User: The target is a PemK/MazF family toxin of a type II toxin-antitoxin system, from Agaricineae: MSYQYFNEGDIMKAKPKHFIPRPEGAGNVGQHPVIILTSPDPNGYVLVAPMSHNHPDGTPTRRASRYGLPVDPVKGESQVNVGHPKVIHQDNLRPNKPHAAMRYQDYLALKTDIFQHVPRQTW

The starting design is a nanobody: QLQLVESGGGLVQAGGSLRLSCTASGSTFLMGWFRQGPGKEREFVAYIWGSGGSTYYADSVKGRFTISRDNAKNTLYLQMNSLKSEDTAVYYCAAISFSSPGTRVWGKGTRVTVSS

Backbone model:
């Protein structure tokens, strides 16, 4: 596998079965959009914020329009997972075609929301 | 399991400076400082995102405190300048490890006392 080039705020695709921790029902093979939150660590792991129309009960989410992200005219507006960012190895990320990335100001808003929603009671 | 160890707390006069350190036992992507003053809830102070490029500060400390990290040593720093009595608190290092996304790990805290 070759390295993929990507930056914070890029929107890529990933299958949830590759998330760490692995979700229950990981037999779902569908790809989801994910927003890149970090560069890879030395072992190739990346933190991402998944986007989906369905998230586990209790997951803090924000509507995609909050961040200037497009709305699917058929499936409607997806939600961004701001409460439980996921870890994935960079080799399991797939590029969007064409390339997609958040505008800088919207990415800053996302990072602020993630910081505010990571559960305070685990502190 | 990720562990965080703070150091550098102490007694300092108002207007003085102090540098806190936090050493992590493994890789992290988000590290930060929180503090808890007497009779108050824990509050955000500063965090550093990714490998060290993006920083964020609470309004109450902006311009006086500087967060940084040394990725080779897995060590987070908080340089505190122009200290005020309201900065008196137990300061906690926090991190999100790559193995437990969405969950923060805490250090035991280091006490900072600012005397007038």

How does it sit on the target?

Advisor: It has no reliably predicted position. All structures and outcomes here are computed, and none is measured. Numbering runs sequentially along each chain, without an antibody scheme.

User: Is valine in place of the binder's Pro101, with isoleucine in place of Arg104, expected to increase affinity?

Advisor: No; a decrease is expected relative to the parent, meaning the best design so far. Neither has a dependable pose, so contacts cannot explain it.

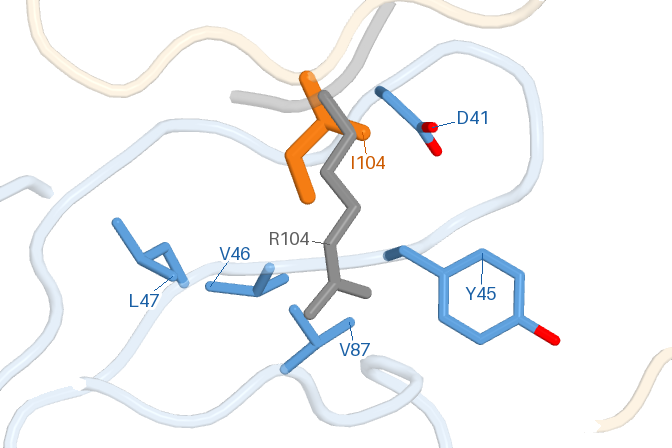
Isoleucine in place of Arg104 near target Tyr45 and Leu47, with the parent overlaid on the new pose, the old side chain gray, the new one orange and target residues blue. Here and below, any dashes link polar atoms that lie close in one sampled model; a bond that most other predictions lack is treated as absent in the text.

User: Does phenylalanine in place of Tyr56 compromise recognition of the target?

Advisor: No, predicted recognition is about the same. Removing the hydroxyl leaves the binder's placement uncertain, and the parent stays.

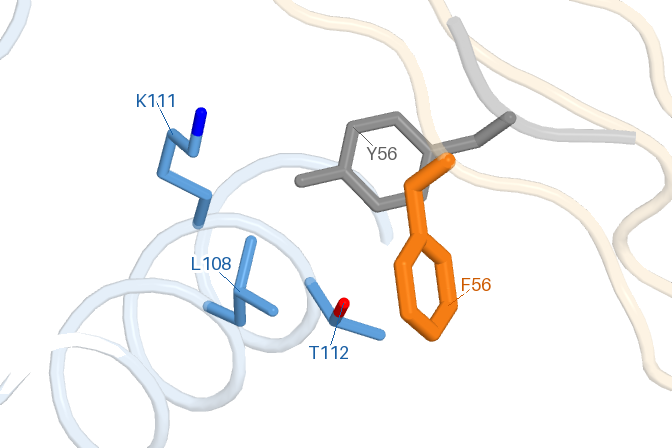
Phenylalanine in place of Tyr56, with target Leu108, Lys111 and Thr112.

User: Is tryptophan in place of Gly102 likely to harm binding?

Advisor: Yes, it is predicted to be harmful. Tryptophan adds bulk and restricts the binder's third hypervariable loop, but there is no trustworthy interface to interpret.

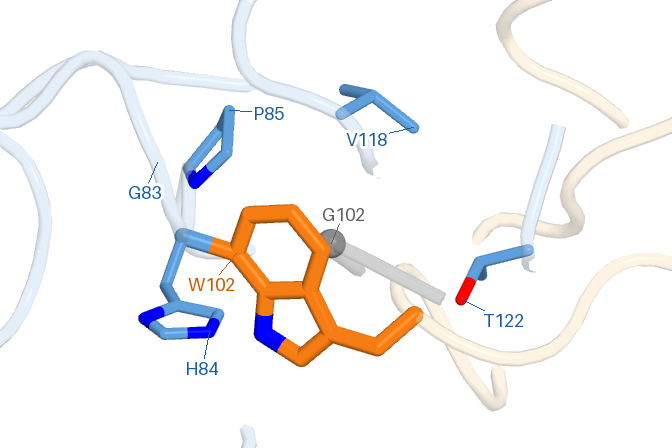
Tryptophan in place of Gly102, with target His84, Pro85 and Val118.

User: Is arginine in place of Gly102 expected to increase affinity?

Advisor: No; a decrease is expected, with the pose still unresolved. Both an aromatic and a charged replacement lose, suggesting that glycine's smallness or flexibility matters.

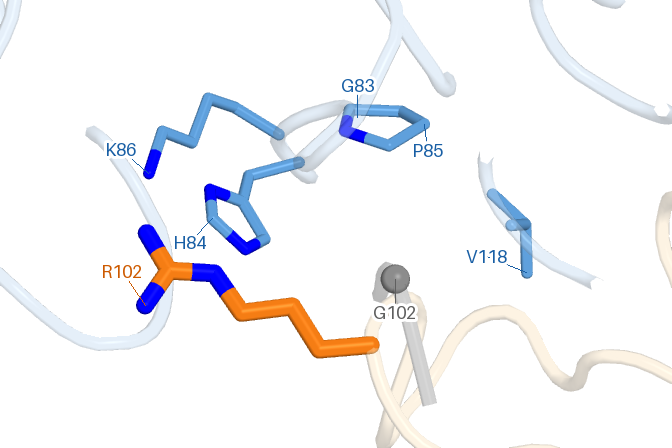
Arginine in place of Gly102, with target His84, Pro85 and Lys86.

User: Does isoleucine in place of Arg104, alone, compromise recognition?

Advisor: Yes, modelled recognition suffers even without the valine mutation. No settled pose shows why this branched hydrophobic residue does worse.

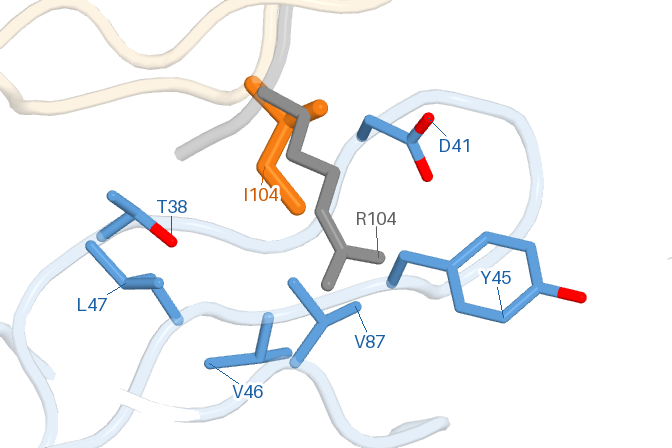
Isoleucine in place of Arg104 near target Thr38, Tyr45 and Leu47, with the parent overlaid on the new pose.

User: Is glycine in place of Arg104 likely to be harmful?

Advisor: No, it is predicted to be roughly neutral. Placement remains uncertain, but this parent apparently does not depend on that positive charge. The mutation is not kept.

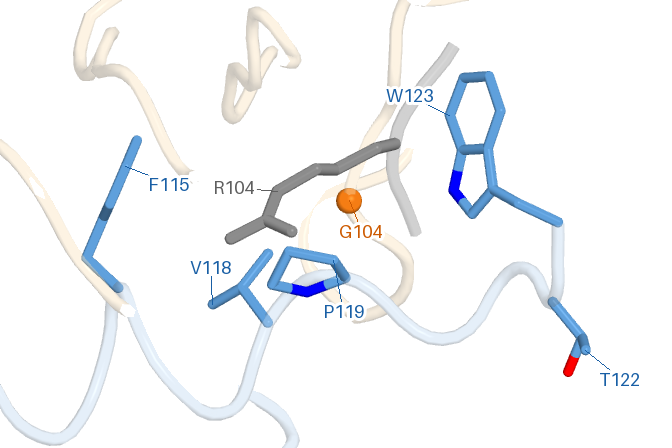
Glycine in place of Arg104, with target Phe115, Val118 and Trp123.

User: Is phenylalanine in place of Trp49, with aspartate in place of Arg104, expected to raise affinity?

Advisor: No; it is expected to fall. One mutation shrinks an aromatic side chain and the other reverses a charge. Their effects cannot be separated, and no reliable pose emerges.

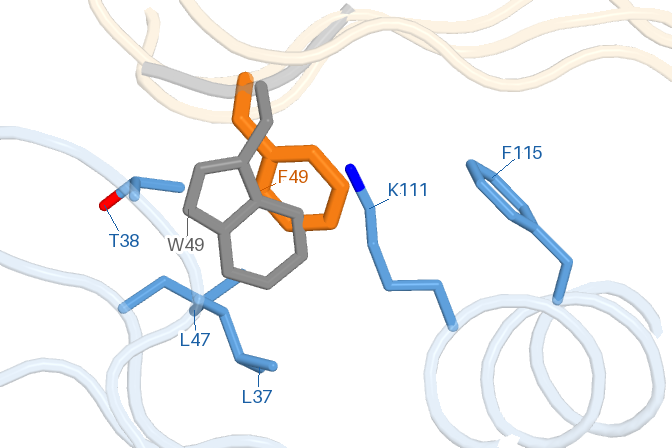
Phenylalanine in place of Trp49 near target Leu37, Lys111 and Phe115, with the parent overlaid on the new pose.

User: Does glycine in place of Pro101 compromise recognition?

Advisor: No, predicted recognition improves greatly, and this design becomes the parent. The binder now has a defined pose, with a backbone hydrogen bond between its Gly101 and target His84. Proline is rigid and lacks an amide hydrogen, so glycine may let the loop adopt a shape suited to that bond.

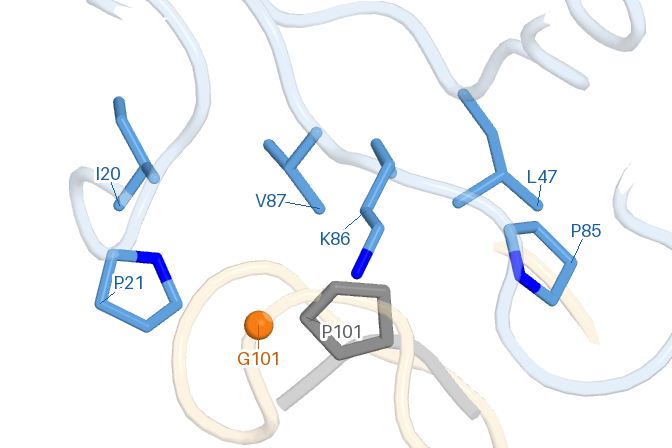
Glycine in place of Pro101, with target Pro85, Lys86 and Val87.

User: Is valine in place of Leu30 likely to harm binding?

Advisor: No, a benefit is predicted, and valine is carried forward. Leucine rests against target Leu47, whereas valine meets Phe115. Binder Tyr56, Ala94 and Arg104 gain packing against target Thr112, Phe115 and Val118 respectively, while binder Trp49 loses its packing with target Leu37. The shorter hydrophobic side chain may let the binder settle against the target's helix.

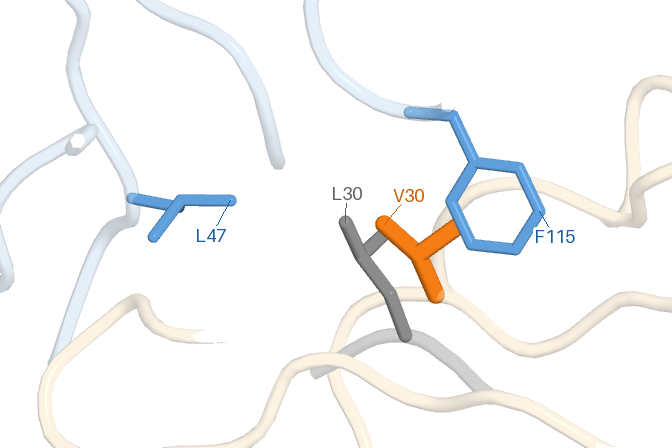
Valine in place of Leu30, with target Leu47 and Phe115.

User: Is asparagine in place of Arg104 expected to increase affinity?

Advisor: No; a decrease is expected. Arginine hydrogen-bonds to the backbone of target Phe115, Gln116 and Val118, lies against Val118, and shares a main-chain hydrogen bond with Gln121. Asparagine only grazes Phe115 and Pro119, although binder Phe98 gains contact with target Ile20. Reach probably matters in this pose; glycine's neutral result comes from a parent without a defined one.

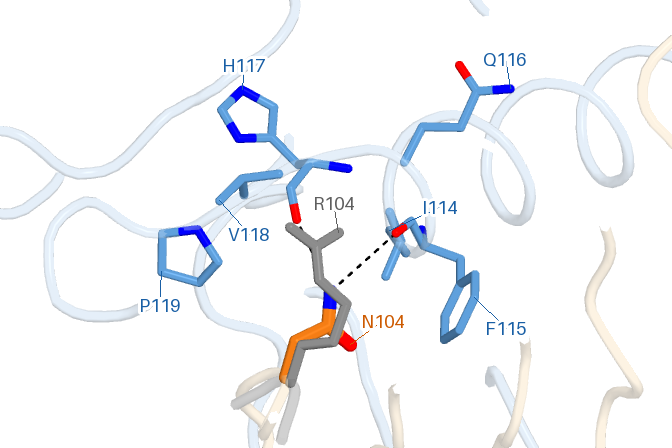
Asparagine in place of Arg104, with target Phe115, Gln116, Val118 and Pro119.

User: Does asparagine in place of Ser51 compromise recognition?

Advisor: No, computed recognition is essentially unaffected, and the parent stays. Serine just brushes target Ser39 and asparagine has no lasting contact, so little seems to depend on this position.

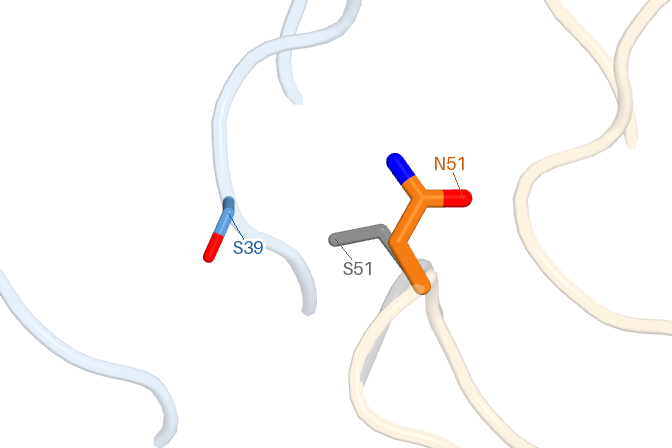
Asparagine in place of Ser51, with target Ser39.

User: Is arginine in place of Ser100 likely to be harmful?

Advisor: Yes, it is predicted to be very harmful. Serine lightly touches target Gln121, while arginine finds no steady partner. Binder Phe29 loses its packing with target Tyr45, and binder Trp49 regains target Leu37. The long, charged side chain may disturb how the loop sits.

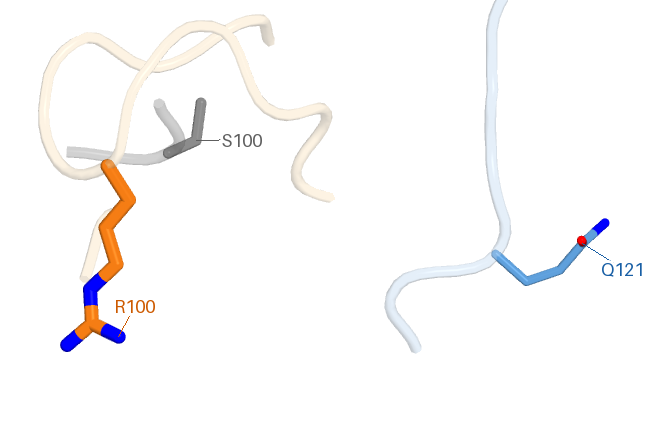
Arginine in place of Ser100, with target Gln121.

User: Is glutamate in place of Gly102 expected to increase affinity?

Advisor: No; a large decrease is expected. Glycine skims target Leu47, His84, Pro85, Val87 and Val118, whereas glutamate holds no stable contact. Target His84 loses its bond to binder Gly101 and its packing with Thr103, and binder Arg104 loses its bond to target Gln116. New packing of binder Arg42 and Trp49 against target Trp123 and Leu37 does not compensate. With tryptophan and arginine also unfavorable, the loop probably needs glycine's size or freedom here.

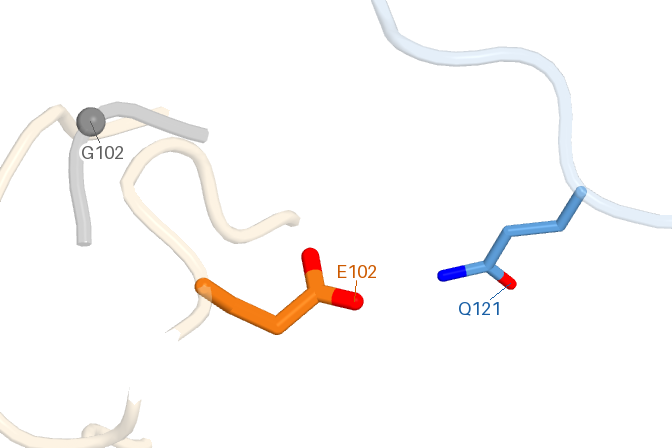
Glutamate in place of Gly102 near target Gln121, with the parent overlaid on the new pose.

User: Does threonine in place of Ser100 compromise recognition?

Advisor: Yes, predicted recognition is compromised. The faint contact with target Gln121 goes, binder Arg104 stops packing against target Val118, and binder Trp49 again picks up target Leu37. Threonine keeps a hydroxyl but adds a methyl, so, as with arginine, bulk may be the trouble.

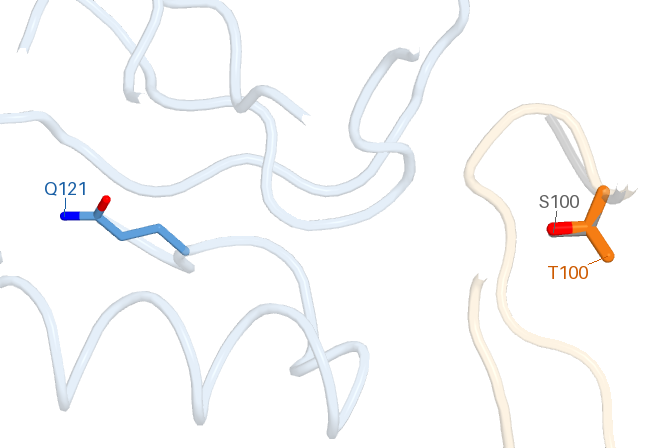
Threonine in place of Ser100, with target Gln121.

User: Is alanine in place of Phe98, with lysine in place of Arg104, likely to harm binding?

Advisor: No, the pair is predicted to help, and this design becomes the parent. Alanine keeps phenylalanine's contact with target Tyr45 but gives up Val87. Lysine bonds to the backbone of target Ile114, Phe115 and His117, where arginine reaches Phe115, Gln116 and Val118, and packing moves from Val118 to Phe115. Its positive tip plausibly suits the carbonyls exposed at the helix's end.

Elsewhere, binder Arg42 gains target Trp123, while binder Phe29, Tyr56 and Ala94 lose target Val87, Leu108 and Phe115 respectively. Neither mutation can be credited alone.

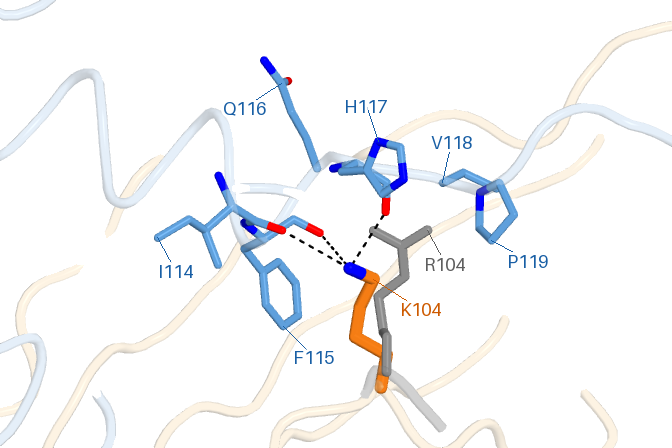
Lysine in place of Arg104, with target Ile114, Phe115, His117 and Val118.

User: Is histidine in place of Val30 expected to increase affinity?

Advisor: No; a decrease is expected. Histidine meets target Leu47 instead of Phe115, and the binder shifts. Its Ser27, Phe29 and Trp49 gain packing with target Pro42, Val87 and Leu37, but its Phe34, Arg42 and Phe44 lose target Phe115, Trp123 and Gln116. Like leucine, this larger residue seems to favor the strand at the helix's expense.

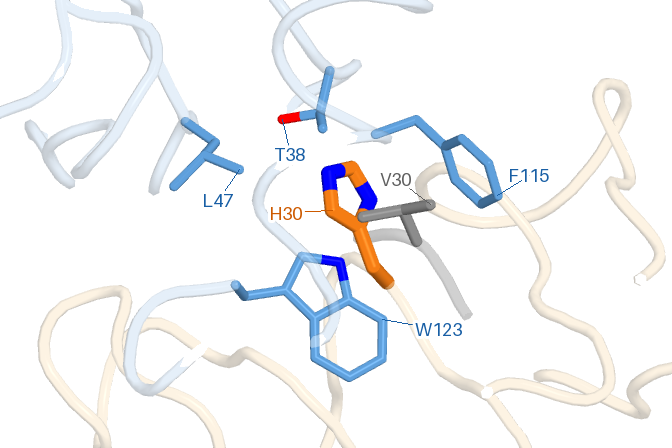
Histidine in place of Val30, with target Leu47 and Phe115.

User: Which design is best overall?

Advisor: The one with valine in place of Leu30, alanine in place of Phe98, glycine in place of Pro101 and lysine in place of Arg104: QLQLVESGGGLVQAGGSLRLSCTASGSTFVMGWFRQGPGKEREFVAYIWGSGGSTYYADSVKGRFTISRDNAKNTLYLQMNSLKSEDTAVYYCAAISASSGGTKVWGKGTRVTVSS

It is predicted to bind far better than the start, with a confidently modelled interface.

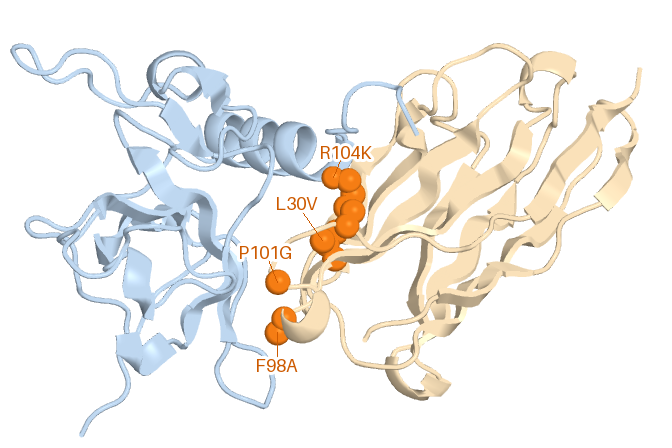
The final complex, with the target pale blue, the binder pale orange and the mutated side chains as orange spheres.

User: What does this target want from a binder?

Advisor: The predictions favor hydrophobic and aromatic cover around target Phe115, supplied by binder Val30, Phe34, Phe44, Tyr47 and Trp49. Nearby, binder Tyr47, Ser54 and Trp49 hydrogen-bond to target Thr112, Lys111 and the Leu37 backbone respectively. Binder Phe29, Ile96 and Ala98 cover the target strand from Tyr45 to Leu47. Most of these roles rest on the modelled structure alone.

In the binder's loop, the predictions favor serine at 100 and glycines at 101 and 102, with Gly101 and Thr103 meeting target His84. In this pose, they also favor a long, positive hydrogen-bond donor at 104. They argue against proline at 101, added bulk at 100 or 102, asparagine or isoleucine at 104, and larger residues such as leucine or histidine at 30.